# Side-chain choices in a minibinder against a TPP-binding domain

The binder covers a largely helical surface where small and hydrophobic residues are bordered by loops and charged side chains. This surface belongs to a thiamine pyrophosphate enzyme N-terminal TPP-binding domain-containing protein from Planctomycetota.

Target sequence: MFSGEQIVAELTEMGITHIVWLPDSTLGQWESALQDASGMTLVRVCREGEAWAVAMGLELGGAKPLVMIQCTGLFDSGDSLRNALYDYGVPLFAVIGYRNALNPAADDSARTYTEPNLKSWNIEYRLIDSSGKLPELKAHYSTCRQARRPGAVLIAEGRM

Starting minibinder, 63 residues: RRTLEEIEELAKERFGSNVEVFPLDDEEAVVHYNAEDEYVAFIFKRNEKGLYRFVRVYIIPKH

Predicted complex (target, then binder):
Amino acid sequence: MFSGEQIVAELTEMGITHIVWLPDSTLGQWESALQDASGMTLVRVCREGEAWAVAMGLELGGAKPLVMIQCTGLFDSGDSLRNALYDYGVPLFAVIGYRNALNPAADDSARTYTEPNLKSWNIEYRLIDSSGKLPELKAHYSTCRQARRPGAVLIAEGRM
Amino acid sequence: RRTLEEIEELAKERFGSNVEVFPLDDEEAVVHYNAEDEYVAFIFKRNEKGLYRFVRVYIIPKH
């Protein structure tokens, strides 16, 4: 798993101004680095519906938001995700902690259904499952923003 | 940060005719979106230069 410092450096280069954050065990190791990062605001929310709505408001206000959740938060996004992507039409971007992505022996339904869930919404995503792939986060974000399309990056949990 | 006029333009582009944008008082303004299944109120706060930043959102389900 990448360090919080590595993630902050990448997000800073991307020009992210606000991280809309739900606490979780997969991404929790980044929290102190995200909180301490200059030029970015860590916005803590209590539920995924709020995260997508807050990100939409930030976008309307001229900020550059990014939603940061674990894959189970993607499942909980349900109707809020439909609203954000299709009814509101805001090209939001998420970094998703991919639980057990590097542990194929785990019988974890969160791992099994994360990618099918993204595909069902036609969300273009990139899987970052090795240390050399971190630059794909910025690259995919830039592509999605230029196309005005929603997007995601899955950050694999585990040793890379 | 944006002027209220800029926020209104973007909100209407994204939400169409189902959105209203108006000041609430001297400090705050709202983008009120009447979606199919809910009301969504995005609250913005003005600085001394008349530029707005997003502060809070309310989502009120229609039942």

All structures and outcomes here are model predictions, and experiments might show something different. Each variant is made from, and compared with, the baseline, meaning the best design so far.

## 1. A35R+V57I

Binder loop residue A35 grazes target Y88, while V57 on strand 4 rests against target A53 and V54. The model predicts impaired binding, so the baseline stands. The variant cannot be placed reliably on the target, leaving no contacts to explain the loss.

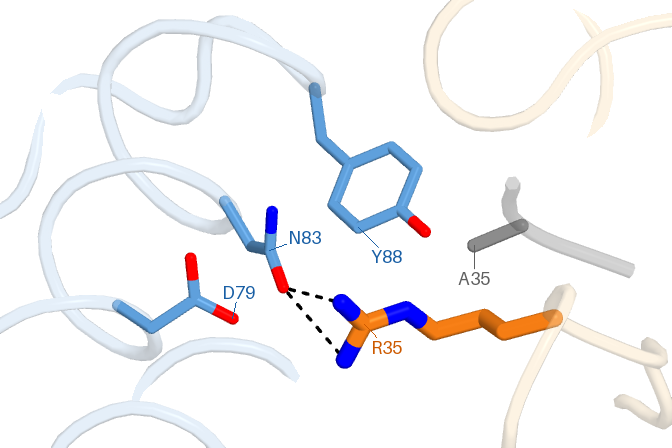
A35R near target D79, N83 and Y88, with the old side chain gray, the new one orange and target residues blue. Here and below, any dashes link polar atoms that lie close in one sampled model; a bond that most other predictions lack is treated as absent in the text.

## 2. E13Y+V40Y

Binder E13 on helix 1 has no stable contact, and V40 on strand 3 just reaches target Y88. The predicted verdict is neutral, and neither mutation is kept. Y13 brushes target R148, while Y40 meets target A53 and M56 and hydrogen-bonds to Y88. Added contacts need not improve a design.

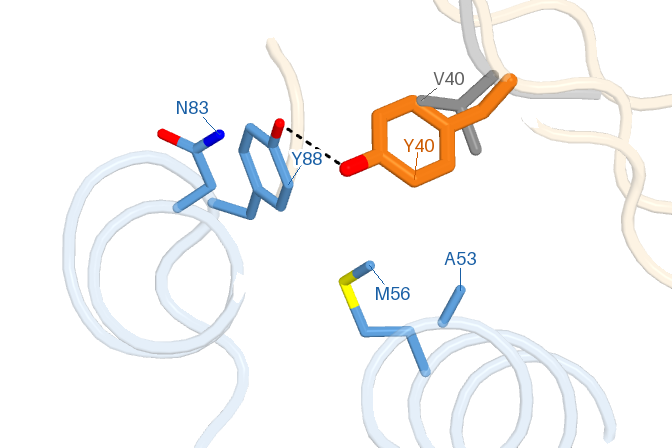
V40Y beside target A53, M56, N83 and Y88.

## 3. R14Y

Binder R14 on helix 1 hydrogen-bonds to the backbone of target G89. With R14Y, the modelled complex seems far more tightly bound, and this becomes the baseline. Y14 lies against target L60, G89, V90 and P91, and binder E13 gains a salt bridge to target R148. An aromatic ring probably suits this nonpolar patch better than a flexible, charged chain.

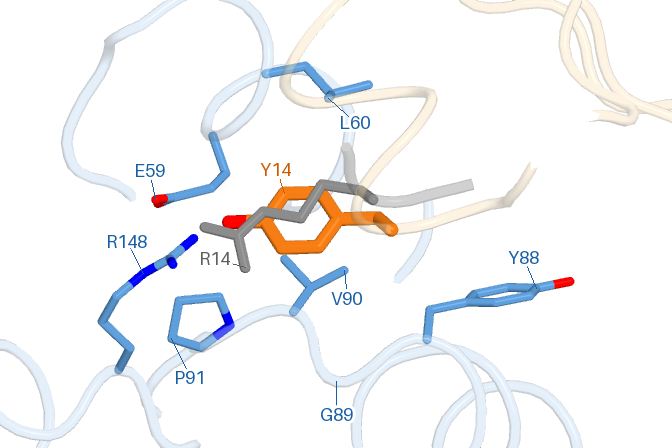
R14Y with target L60, G89, V90, P91 and R148.

## 4. Y14F

Binder Y14 covers target L60, G89, V90 and P91. If it becomes phenylalanine, the binder is expected to bind about as strongly, so tyrosine stays. F14 touches the same residues, suggesting that the hydroxyl contributes little.

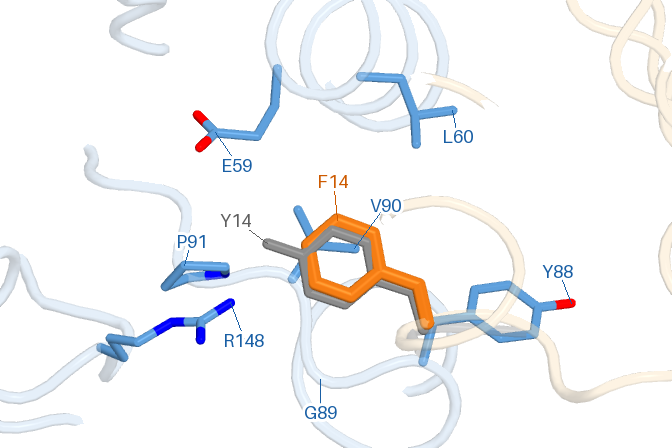
Y14F with target L60, G89, V90 and P91.

## 5. Y14I

Isoleucine replaces the binder ring that spans target L60 and G89 through P91. The computed result is greatly impaired binding, and Y14 remains. I14 contacts target Y88 and V90, and binder F15 loses target L60, although other contacts form. A shorter, branched chain apparently cannot span the patch as a ring does.

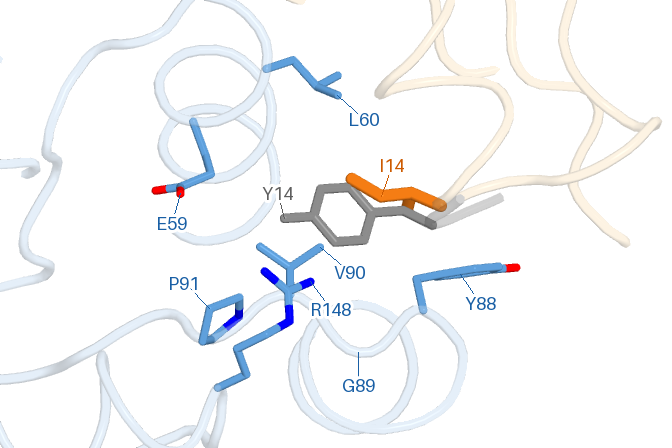
Y14I with target L60, Y88, V90 and P91.

## 6. F44I

Binder F44 on strand 3 sits against target L60 and G61. The prediction for F44I is a loss, leaving the baseline unchanged. I44 holds no stable contact and the binder docks differently, so the ring may help fix its orientation.

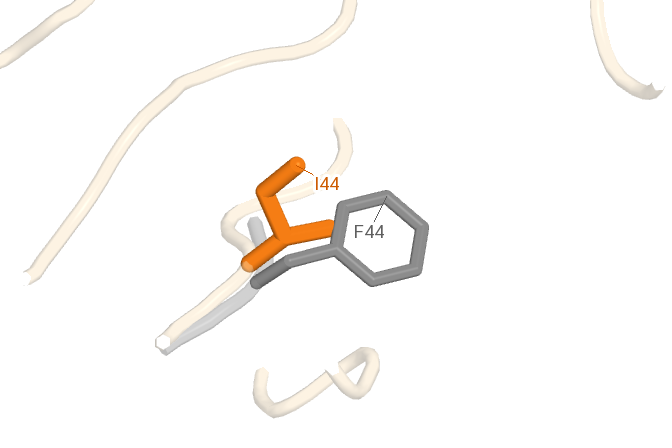
F44I, with the old binder overlaid on the new pose and no target residue near enough to draw.

## 7. F44G

Glycine removes the same binder side chain from target L60 and G61 altogether. The modelled complex seems more loosely bound, so F44 stays. Again the contact disappears and the pose changes. Since isoleucine also falls short, the position probably needs reach as well as hydrophobicity.

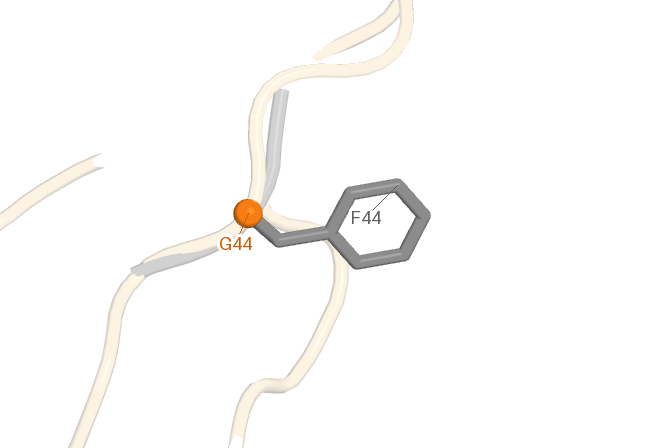
F44G, with the old binder overlaid on the new pose and no target residue near enough to draw.

## 8. A35V+F54M

Binder A35 skims target Y88, and F54 on strand 4 lies across target V54, G57 and L58. With both mutated, the binder is expected to bind much less strongly, and the pair is dropped. V35 brushes target N83 and Y88, and M54 keeps the ring's partners. Target L60, however, trades binder Y14 and F15 for I7, A11 and V31, a rearrangement that may be costly.

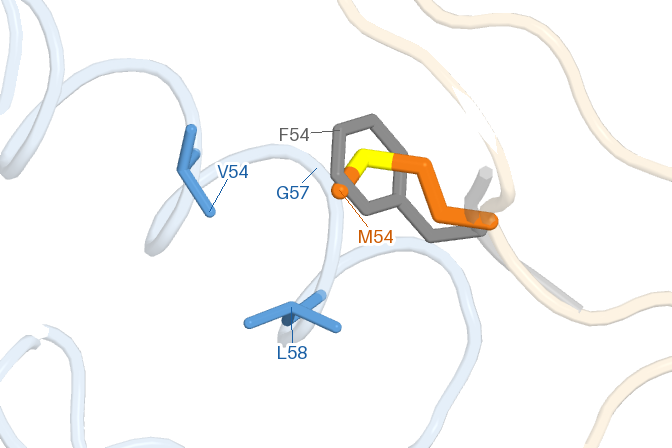
F54M beside target V54, G57 and L58.

## 9. L10Y+F54W

Binder L10 on helix 1 lightly touches target L60 and R148, while F54 covers target V54, G57 and L58. The model predicts severely impaired binding, and the baseline holds. Y10 grazes target L60 and W54 retains the old partners, but binder R1 loses its backbone hydrogen bond to target G61. Extra bulk at either site may disturb the fit.

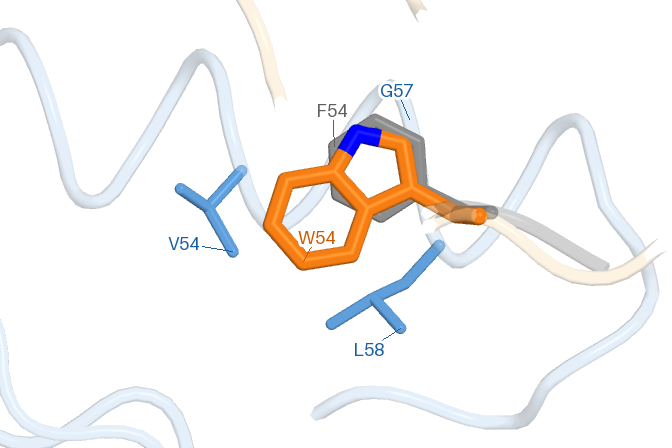
F54W beside target V54, G57 and L58.

## 10. Y14W+Y33L

Binder Y14 occupies the patch around target V90, and Y33 on strand 2 leans on target Y88. The computed verdict is a gain, and both mutations enter the baseline. W14 contacts target E59, L60, V90 and P91, while L33 keeps target Y88. Binder E36 also gains a salt bridge to target R82. The broader ring may help, but neither mutation is tested alone.

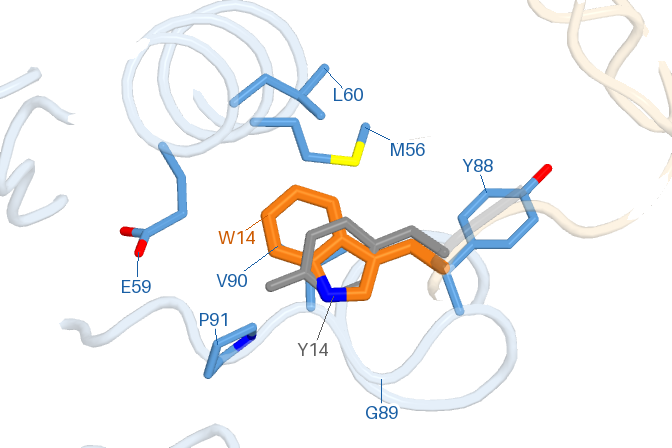
Y14W with target E59, L60, V90 and P91.

## 11. I7V+E36L

Binder I7 on helix 1 just reaches target L60, and loop residue E36 pairs with target R82 near the like-charged D87. With I7V+E36L, the modelled complex seems far more loosely bound, and neither is kept. V7 still grazes target L60, but L36 has no stable partner and binder W14 loses target P91. The missing salt bridge is a plausible cause.

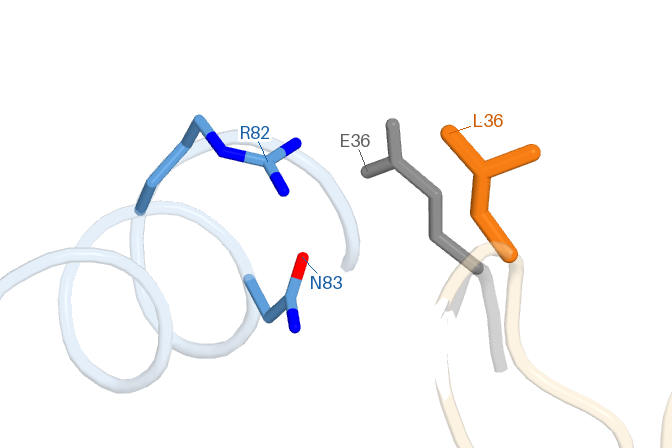
E36L near target R82 and N83.

## 12. F42D+F54V

Binder F42 on strand 3 covers target M56, G57 and L60, while F54 covers target V54, G57 and L58. So mutated, the binder is expected to bind far less strongly, and both rings stay. Neither replacement holds a contact, the pose shifts, and binder R1 and R2 lose hydrogen bonds. Smaller side chains, one of them charged, probably match this nonpolar face poorly.

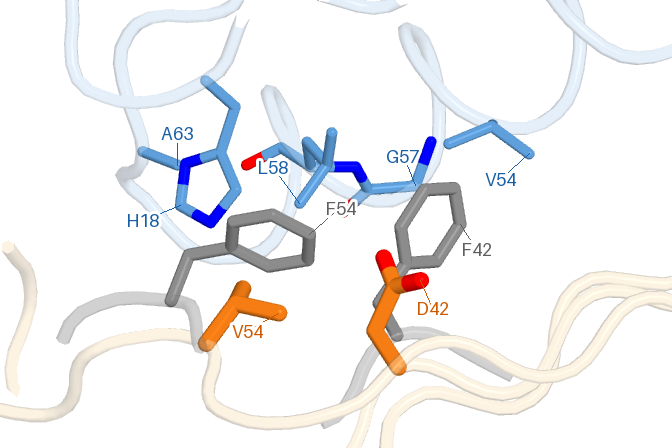
F42D+F54V near target V54, G57 and L58, with the old binder overlaid on the new pose.

## 13. F15V+V57M

Binder F15 on helix 1 contacts target M56 and Y88, and V57 contacts target A53 and V54. The model reports greatly impaired binding, so the baseline stands. Of those target partners, V15 keeps only Y88 and M57 only A53. Target R82 also switches from binder E36 to D37. Reduced packing at either mutated site could explain the loss.

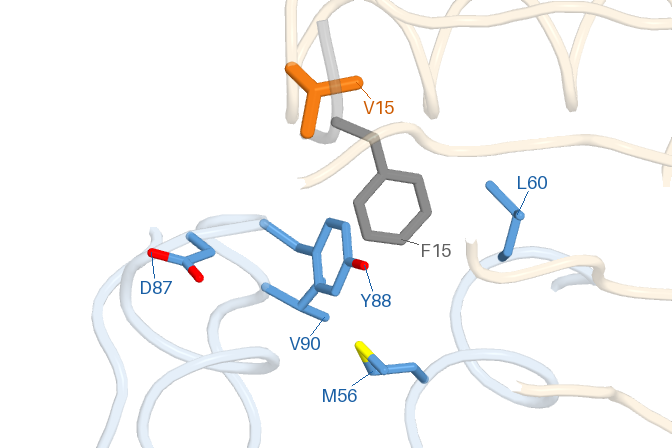
F15V with target M56, L60 and Y88.

## 14. L10V+F54H

Binder L10 now rests on target L60, and F54 on target V54, G57 and L58. The predicted verdict is a large loss, and the pair is discarded. V10 keeps its partner, but H54 loses target V54 and binder W14 loses target P91. Histidine may be too small and polar for this site, although V10 could contribute.

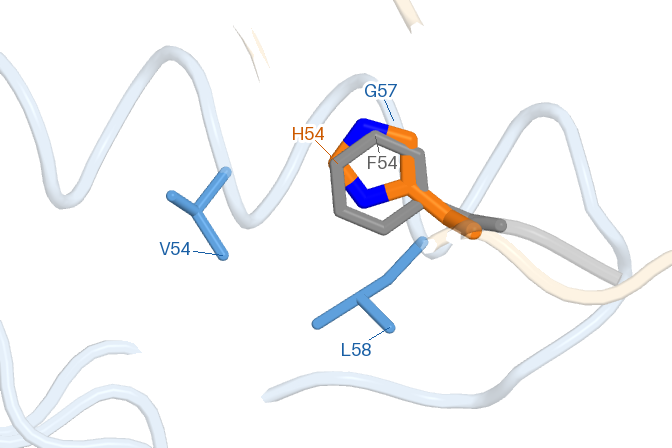
F54H beside target V54, G57 and L58.

## 15. R1M+V40I

The binder's N-terminal R1 forms a backbone-to-backbone hydrogen bond with target G61, while V40 has no stable contact. With R1M+V40I, the modelled complex seems more tightly bound, giving a new baseline. M1 keeps that bond and I40 gains no partner, so the contacts do not explain the improvement.

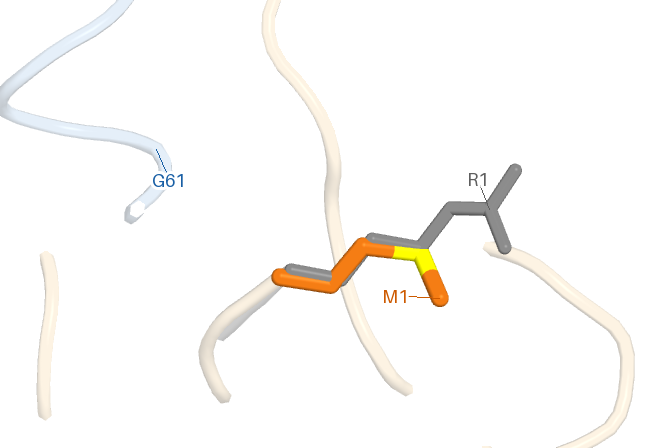
R1M beside target G61.

## 16. W14A+F54S

Binder W14 covers target E59, L60, V90 and P91, and F54 covers target V54, G57 and L58. Without these rings, the binder is expected to bind much less strongly, so both remain. A14 merely brushes target D87 and Y88, and S54 retains only target L58. Binder R2, L10 and F42 also stop packing against target L60, suggesting that the rings support the wider interface.

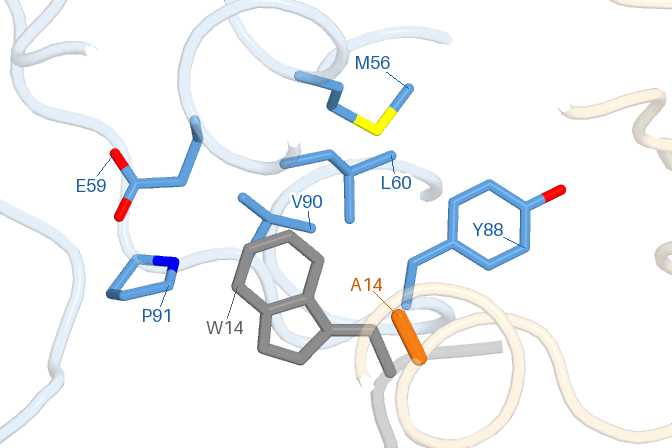
W14A with target E59, L60, Y88, V90 and P91.

## 17. W14Y+D37H

Binder W14 spans target E59, L60, V90 and P91, and loop residue D37 lies near the like-charged target D79. The model predicts essentially unaltered binding, and the baseline stays. Y14 keeps all those partners except E59, and H37 grazes target D79. Binder E36 now approaches that aspartate, perhaps offsetting any relief of repulsion.

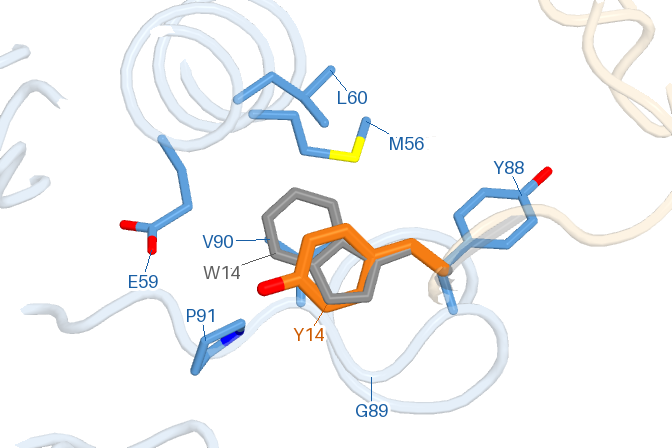
W14Y with target E59, L60, V90 and P91.

## What this target wants from a binder

The best design is variant 15, which carries R1M+R14W+Y33L+V40I and is predicted to bind far better than the start.

Final sequence: MRTLEEIEELAKEWFGSNVEVFPLDDEEAVVHLNAEDEYIAFIFKRNEKGLYRFVRVYIIPKH

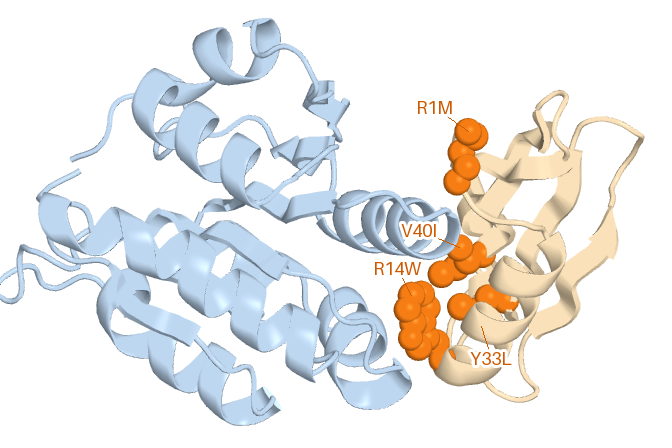
The final complex, with the target pale blue, the binder pale orange and side chains that differ from the start as orange spheres.

The predictions favor an aromatic residue at binder position 14, against target L60, V90 and P91. Tyrosine and phenylalanine perform alike, tryptophan appears in the best design, and arginine and isoleucine fare much worse.

They also favor phenylalanines at binder positions 42, 44 and 54, over the target helix from V54 to G61, where glycines probably leave room for flat rings. Only position 44 is tested alone, but every variant that replaces F54 fares far worse.

Around this core, paired mutations support keeping binder F15 against target M56 and Y88, a compact V57 against target A53 and V54, and an acidic E36 beside target R82. Binder M1, L33 and I40 arrive in favorable pairs, so their separate contributions are unknown. The predictions argue against shrinking the central rings, putting polar or charged groups on the nonpolar helix face, or judging a mutation by its added contacts alone.